Student: The target is a bacterial putative virulence-associated protein: MTTRILDTDTLSEILKGRNAQVVARARDYGAQAGRFTITAVTVLEVVSGWQRVGRAEKVQQFLELLSNFEILPLDTQVSEVAGRIEGDLVRTGQPIGRGDVMIAGIAVFHGFPLVTGNTAHYERVQSLGYPLQLDNWKRV
The starting antibody Fv, with heavy (HC) and light (LC) chains each numbered sequentially, is: VH: EVQLVQSGAEVKKPGESLKISCKGSGYTFTSYSMHWVRQAPGQRLEWMGSINTSNGKPAYNQKFKDRFVFSLDTSVSTAYLQISSLKAEDTAVYYCARLGDYPFLYWGQGTTVTVSS VL: DIQMTQSPSSVSASVGDRVTITCSASQGISFFLNWYQQKPGKAPKLLIYHASKLESGVPSRFSGSGSGTDFTLTISSLQPEDFATYYCQYSLRIPATFGGGTKLEIK

Computed backbone of the complex, before any changes:
Amino acid sequence: MTTRILDTDTLSEILKGRNAQVVARARDYGAQAGRFTITAVTVLEVVSGWQRVGRAEKVQQFLELLSNFEILPLDTQVSEVAGRIEGDLVRTGQPIGRGDVMIAGIAVFHGFPLVTGNTAHYERVQSLGYPLQLDNWKRV
Amino acid sequence: EVQLVQSGAEVKKPGESLKISCKGSGYTFTSYSMHWVRQAPGQRLEWMGSINTSNGKPAYNQKFKDRFVFSLDTSVSTAYLQISSLKAEDTAVYYCARLGDYPFLYWGQGTTVTVSS
Amino acid sequence: DIQMTQSPSSVSASVGDRVTITCSASQGISFFLNWYQQKPGKAPKLLIYHASKLESGVPSRFSGSGSGTDFTLTISSLQPEDFATYYCQYSLRIPATFGGGTKLEIK
């Protein structure tokens, strides 16, 4: 199984098509995996971003793409993982954003590598001993 | 298909050093941490620690913080376990393991280390 | 650190028997518990993850249950190939502690 979870920024770069290296890695991955995997948190973040600036047509376009993705939910067991991660980050003075915590929890729960360019935030999760696996498509 | 292939058996004397290799294939090596597990003859499995294959940062079980060093050569998709100042109690089978759909799904075949005078 | 205690340390059983192996954690670990099977001279093989989820390709006679501190691996009808040592493991955070193992032997 070669499943990888895309974070919100990585998905955004793929959809915009501006970073040639990310686009090339996405094509190679897509050929192997057959479809992309994202989280319900990414859906929230993309919709919120367009809604905030009043672009209803962009929201609709994005929602129409969702049938092409596997979308991982934040259910009870995943939420427990995310909550444990966030609690430990706060207790040790290393907070990251709530959305990042939720995405990390989903990735840890499923054992899928998280594709992100923001590795510094997620390395804080790794430093606590959580088995978060990271991939960065901006690097060779 | 994911495979972890370890270096061959070693027979050593106390005080010597050794370095075990674990070569990963069939996957993106830097996307998955590598874990080391020890099993002394007739004994339980012991988690020794792990190494983050993307940045080389190790994490050791406190029991194994001394004399045991994890390292990588990502250019050949290989993780290493180095043991210095070998003792008779280091006689064991050493496994590398990688996560699959979360738990350790993929294991190396094991490297038997014998330390005897 | 979390300590994992398995019982019994060994079980003698016959083909067709129902076998139950238990694992206790020194503190609550929710559902973060795996079960492995190991045959002599072989690497361990994953059977169960997240306390109760069966790994792909593992026969349905294996099942896992429990949460919190007490966990059970059950083999509903023992087959000749099931004689092995079984290990539980805490899996959420390092250190990923293994239990002491339960050796399942032919009666």
């Amino acid at each position: 199984m070669t499943t990888r979870i895309l974070d919100t920024d990585t998905l955004s770069e793929i959809l915009k098509g501006r970073n040639a290296q990310v686009v090339a890695r996405a094509r190679d991955y897509g050929a192997q995996a057959g479809r992309f995997t994202i989280t319900a948190v990414t859906v929230l973040e993309v919709v919120s971003g367009w809604q905030r600036v009043g672009r209803a047509e962009k929201v609709q376009q994005f929602l129409e793409l969702l049938s092409n993705f596997e979308i991982l939910p934040l259910d009870t067991q995943v939420s427990e993982v995310a909550g444990r991660i966030e609690g430990d980050l706060v207790r040790t003075g290393q907070p990251i954003g709530r959305g990042d915590v939720m995405i990390a929890g989903i990735a840890v729960f499923h054992g899928f590598p998280l594709v992100t360019g923001n590795t510094a935030h997620y390395e804080r999760v790794q430093s606590l001993g959580y088995p978060l696996q990271l991939d960065n498509w901006k690097r060779v | 298909e994911v495979q972890l292939v370890q270096s061959g058996a070693e027979v050593k004397k106390p005080g010597e050093s050794l370095k075990i290799s674990c070569k990963g294939s069939g996957y993106t090596f830097t996307s998955y941490s590598m874990h080391w597990v020890r099993q002394a003859p007739g004994q339980r499995l012991e988690w020794m620690g792990s190494i983050n294959t993307s940045n080389g940062k190790p994490a050791y079980n406190q029991k194994f913080k001394d004399r045991f060093v994890f390292s990588l050569d990502t250019s050949v998709s290989t993780a290493y376990l180095q043991i210095s100042s070998l003792k008779a109690e280091d006689t064991a089978v050493y496994y590398c393991a990688r996560l699959g759909d979360y738990p350790f799904l993929y294991w190396g075949q094991g490297t038997t280390v014998t330390v005897s005078s | 650190d979390i300590q994992m205690t398995q019982s019994p340390s060994s079980v003698s059983a016959s083909v067709g028997d129902r076998v139950t192996i238990t694992c206790s954690a020194s503190q609550g670990i929710s559902f973060f518990l795996n079960w492995y099977q190991q045959k002599p001279g072989k690497a361990p093989k994953l059977l169960i993850y997240h306390a109760s989820k069966l790994e792909s390709g593992v026969p349905s006679r294996f099942s896992g249950s429990g949460s919190g501190t007490d966990f059970t691996l059950t083999i509903s009808s023992l087959q000749p190939e099931d004689f092995a040592t079984y290990y539980c493991q805490y899996s959420l955070r390092i250190p990923a502690t293994f239990g002491g193992g339960t050796k399942l032997e032919i009666k």

Tutor: Every structure and binding outcome here is a computed prediction rather than a measurement.

Student: True or false: the LC L92F variant would outperform the starting design in binding the target.

Tutor: False, it is predicted to underperform by a wide margin. LC Leu92, in CDR-L3, rests against the target's Tyr130. With phenylalanine there, the antibody has no reliable modelled placement, so the new contacts are unknown. The larger, rigid ring may not fit where leucine does. The starting design remains the current lead.

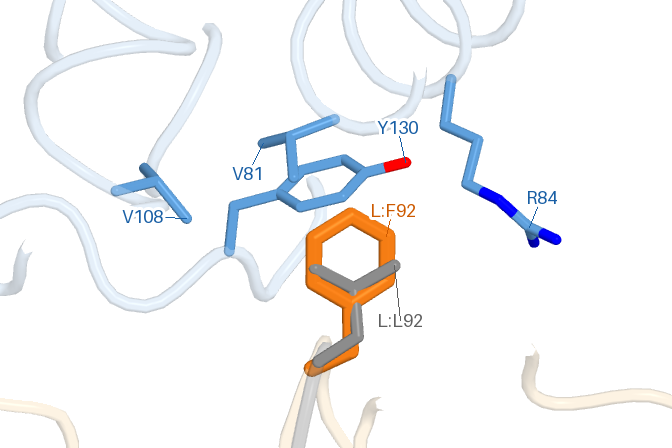
LC L92F near target Val81, Arg84, Val108 and Tyr130, with the old side chain gray, the new one orange and target residues blue. These views use one predicted model apiece and draw its polar contacts as dashes; a bond that most other predictions lack is treated as absent in the text.

Student: Is LC F32T tolerated without loss of affinity?

Tutor: No, predicted affinity is lost. LC Phe32, in CDR-L1, lies across Glu80, Val81 and Arg84 on a target helix, whereas threonine makes no lasting contact. Even charged residues offer carbon-rich stretches for a ring to lean on, and threonine is probably too short to reach them.

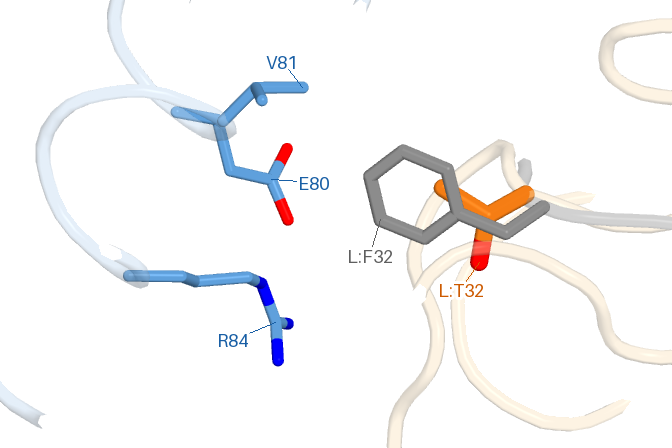
LC F32T with target Glu80, Val81 and Arg84.

Student: Evaluate HC D101I: better binder, worse binder, or equivalent?

Tutor: A worse binder, by prediction. HC Asp101, in CDR-H3, sits against the target's Phe112. Isoleucine might seem a natural partner for an aromatic ring, but the variant cannot be placed on the target with confidence. Aspartate's polarity or its effect on loop shape may matter, though there are no dependable new contacts to judge by.

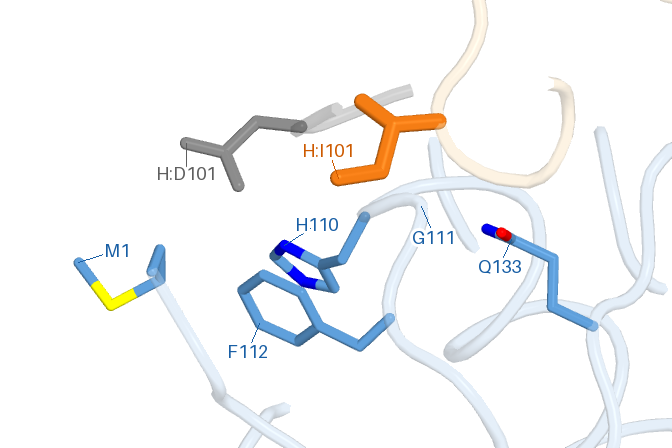
HC D101I laid onto the earlier design's pose, with target Met1, His110, Gly111, Phe112 and Gln133.

Student: Choose one label for HC S31I: beneficial, detrimental, or neutral.

Tutor: Beneficial, with a large predicted gain. HC Ser31, in CDR-H1, only grazes the target around Arg4, Pro113 and the strand from Gln133 to Asp135. Isoleucine settles against Pro113, Gln133 and Asp135. Its branched hydrocarbon likely covers the proline ring and neighbouring strand surface that serine leaves open. This variant becomes the current lead.

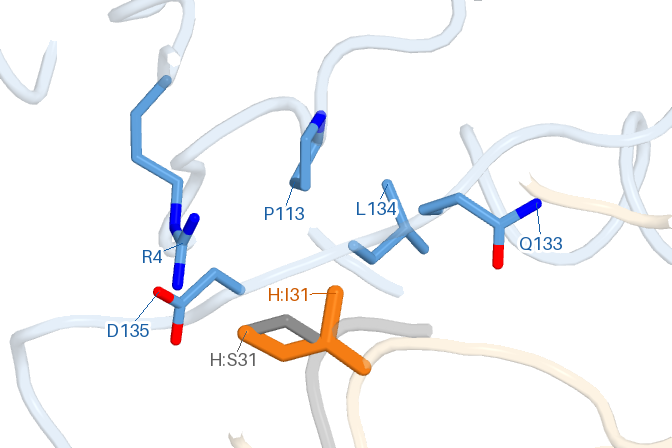
HC S31I with target Arg4, Pro113, Gln133, Leu134 and Asp135.

Student: True or false: adding HC G100H would outperform the current lead.

Tutor: False, the two are expected to tie. HC Gly100 has no consistent target contact. Histidine reaches the target's Pro131, and HC Asp101 gains a hydrogen bond to target Gln133. Perhaps the cost of fitting a side chain into this part of CDR-H3 offsets those additions. Glycine stays.

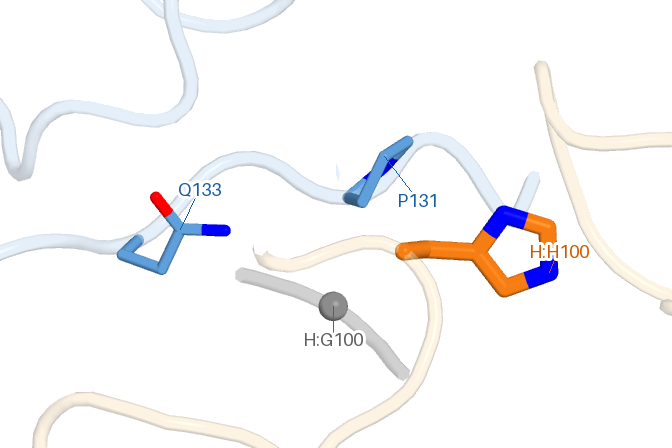
HC G100H with target Pro131 and Gln133.

Student: Is LC R93F tolerated without loss of affinity?

Tutor: No, predicted affinity falls sharply. LC Arg93, in CDR-L3, forms a salt bridge with the target's Asp88, despite the like-charged Arg91 nearby. It also hydrogen-bonds to the target's Leu128 backbone and lies along Gly129 and Tyr130. The variant has no trustworthy modelled arrangement. Phenylalanine can supply neither the charge nor the hydrogen bond, which plausibly explains the loss.

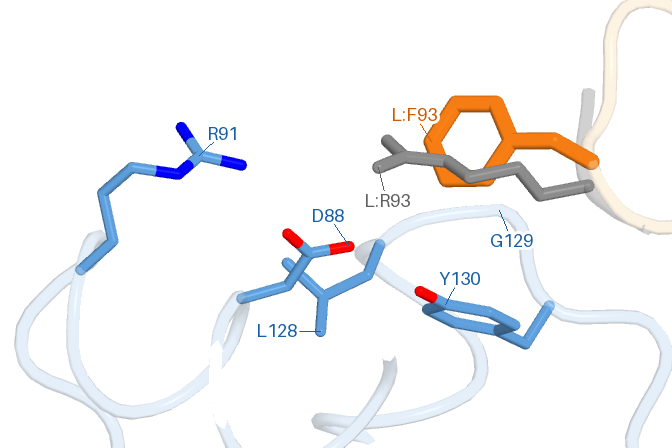
LC R93F with target Asp88, Arg91, Leu128, Gly129 and Tyr130.

Student: How does HC L99D rate: better binder, worse binder, or equivalent?

Tutor: A better binder in the predictions. HC Leu99, in CDR-H3, touches the target's Pro131 and Gln133 in the starting design but has no stable contact in the current lead. Aspartate only brushes those two residues, while HC Tyr102 gains a hydrogen bond to the backbone of target His110. The benefit may therefore be indirect, through how the loop sits. The current lead now carries HC S31I/L99D.

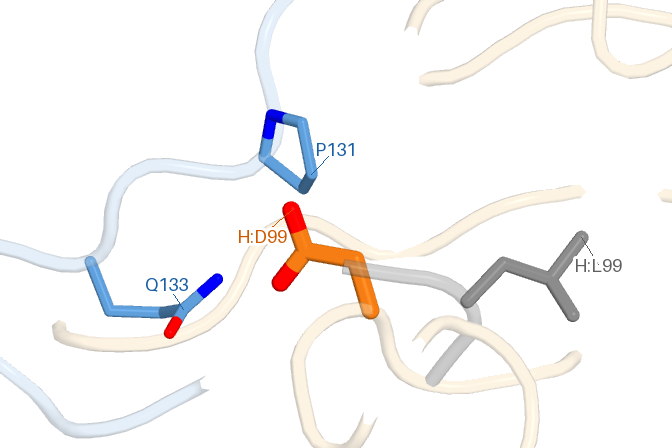
HC L99D with target Pro131 and Gln133.

Student: Which label fits HC Y102R: beneficial, detrimental, or neutral?

Tutor: Neutral, as computed. HC Tyr102 leans on the target's His110 and bonds to its backbone, whereas arginine only skims that residue. Elsewhere, HC Asp101 gains contact with target Phe112, and LC Arg93 with target Leu128 and Gly129. The losses and gains may cancel, and the replacement is not kept.

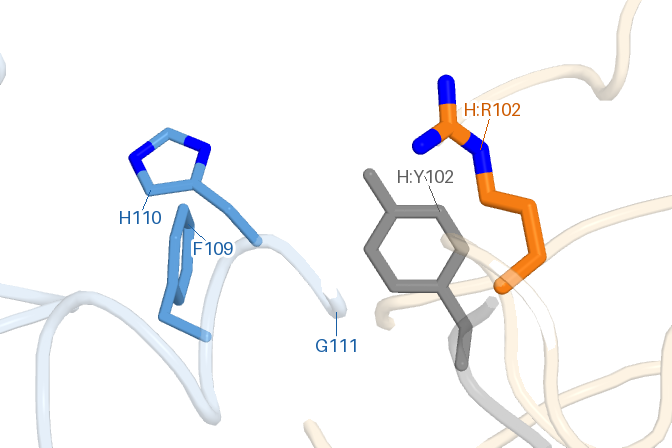
HC Y102R with target Phe109, His110 and Gly111.

Student: True or false: the HC P103K variant would bind better than the current lead.

Tutor: False, it is predicted to underperform. HC Pro103 lightly touches the target's Pro131, and lysine finds no steady partner. HC Tyr102 picks up Pro131 but loses its hold on target His110, hydrogen bond included, and HC Ile31 loses target Gln133. Proline's constrained backbone probably helps organize CDR-H3, so replacing it disturbs other contacts.

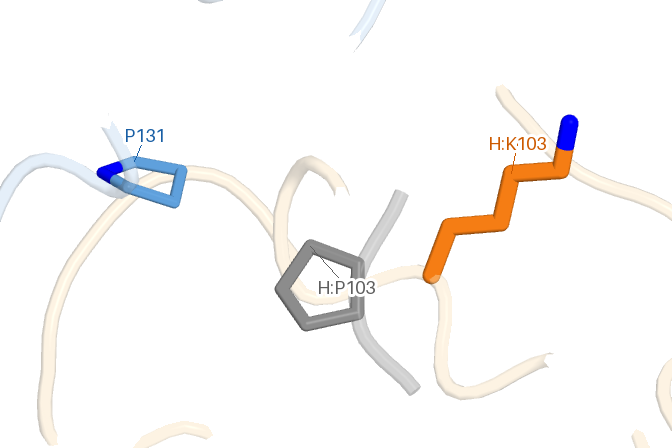
HC P103K with target Pro131.

Student: Is HC Y102S tolerated without loss of affinity?

Tutor: Yes, and predicted affinity even improves. Serine gives up tyrosine's interactions with target His110 and makes no persistent contact itself. HC Asp101 gains target Phe112, and LC Arg93 gains target Leu128 and Gly129. Those same gains appear with arginine at HC 102 without any benefit, so contacts alone don't explain the result. A small side chain may let the loop settle with less crowding. The current lead becomes HC S31I/L99D/Y102S.

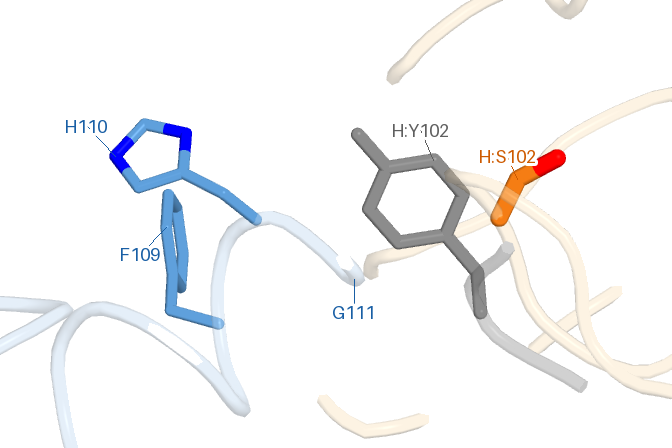
HC Y102S with target Phe109, His110 and Gly111.

Student: Evaluate LC R93K: better binder, worse binder, or equivalent?

Tutor: Equivalent in modelled binding. Lysine keeps the salt bridge to target Asp88, still near Arg91, and the contacts with Leu128, Gly129 and Tyr130, but drops the hydrogen bond to the Leu128 backbone. Taken with the phenylalanine trial, this suggests that a long, positively charged side chain matters more than that bond. The current lead keeps arginine.

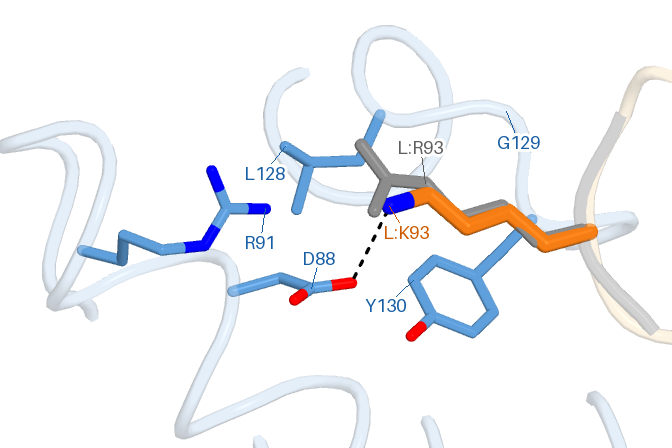
LC R93K with target Asp88, Arg91, Leu128, Gly129 and Tyr130.

Student: Choose one label for HC D99I: beneficial, detrimental, or neutral.

Tutor: Detrimental to predicted binding. Isoleucine makes fuller contact with target Gln133 than aspartate does, but LC Arg93 no longer nestles against target Leu128. Both leucine and isoleucine trail aspartate here, which suggests that the loop prefers a small polar or charged residue to a greasy one. Aspartate stays.

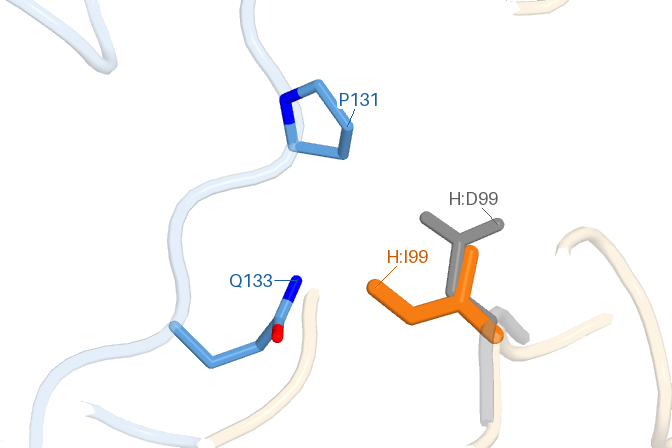
HC D99I with target Pro131 and Gln133.

Student: True or false: the LC F31Q variant would outperform the current lead.

Tutor: False, the prediction is a tie. LC Phe31, in CDR-L1, rests on the target's Gln77 and Phe109. Glutamine trades that for a hydrogen bond to Gln77. Meanwhile LC Leu92 gains target Val81, and LC Phe32 loses target Arg84. The exchange appears roughly even, and it is not carried forward.

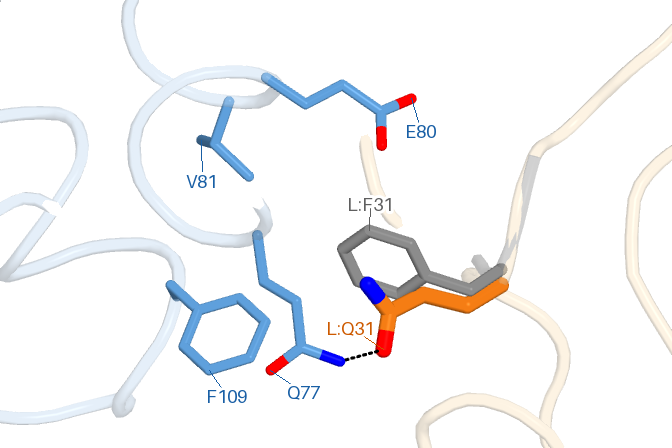
LC F31Q with target Gln77, Glu80, Val81 and Phe109.

Student: Is LC F31L tolerated without loss of affinity?

Tutor: Yes, with computed affinity about unchanged. Leucine keeps target Gln77 but not Phe109. LC Phe32 takes up Phe109 while releasing target Glu80 and Arg84, and LC Leu92 again gains target Val81. Neighbours seem able to compensate for changes at LC 31. The current lead retains phenylalanine.

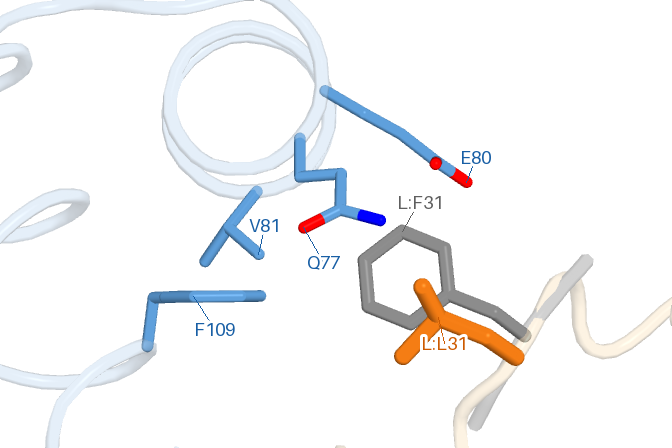
LC F31L with target Gln77, Glu80, Val81 and Phe109.

Student: Does HC I31S give a better binder, a worse binder, or an equivalent one?

Tutor: A far worse binder, by prediction. Serine forms a hydrogen bond to the target's Arg4 but gives up isoleucine's fit against Pro113, Gln133 and Asp135. This reversal supports the inference that covering that patch is worth much more than the polar bond. Isoleucine stays.

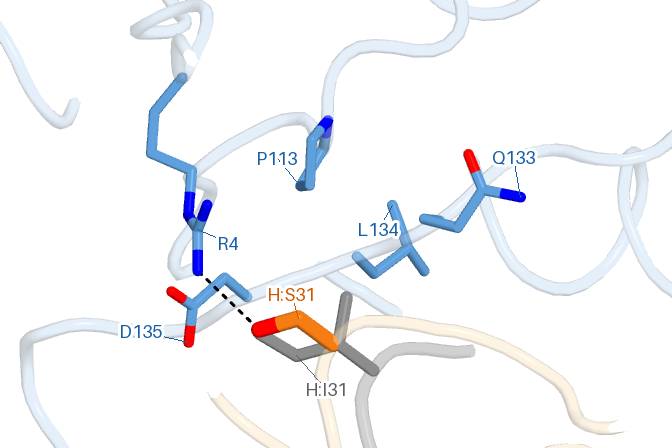
HC I31S with target Arg4, Pro113, Gln133, Leu134 and Asp135.

Student: Which design is best overall?

Tutor: The one carrying HC S31I/L99D/Y102S, with the LC unchanged. It is predicted to bind far better than the starting design, and its interface is modelled with confidence. Its sequence is: VH: EVQLVQSGAEVKKPGESLKISCKGSGYTFTIYSMHWVRQAPGQRLEWMGSINTSNGKPAYNQKFKDRFVFSLDTSVSTAYLQISSLKAEDTAVYYCARDGDSPFLYWGQGTTVTVSS VL: DIQMTQSPSSVSASVGDRVTITCSASQGISFFLNWYQQKPGKAPKLLIYHASKLESGVPSRFSGSGSGTDFTLTISSLQPEDFATYYCQYSLRIPATFGGGTKLEIK

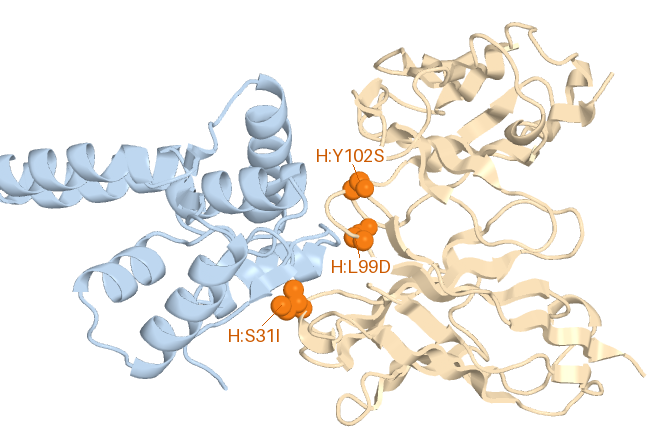
The whole final complex, with the target pale blue, the binder pale orange and the side chains of HC S31I/L99D/Y102S as orange spheres.

Student: What does this target want from a binder?

Tutor: The predictions favor a branched hydrophobic residue, isoleucine, at HC 31 against the target's Pro113, Gln133 and Asp135, and arginine or lysine at LC 93 facing target Asp88. They also favor phenylalanine at LC 32 over the helix around target Val81, leucine at LC 92 beside target Tyr130, and aspartate at HC 101 by target Phe112. HC Tyr32 and Asn52 and LC Ser30, His50 and Ile94 also make contacts, but no trial tests their importance.

In CDR-H3, the preferred residues often make little contact themselves: HC Asp99, Ser102 and Pro103 probably act through loop shape. LC 31 is permissive, accepting glutamine or leucine, and HC 100 accepts histidine.

The predictions argue against serine at HC 31, threonine at LC 32, phenylalanine at LC 92 or 93, greasy branched residues at HC 99 or 101, and lysine in place of HC Pro103. They favor hydrophobic bulk only where the target offers a surface that fits it.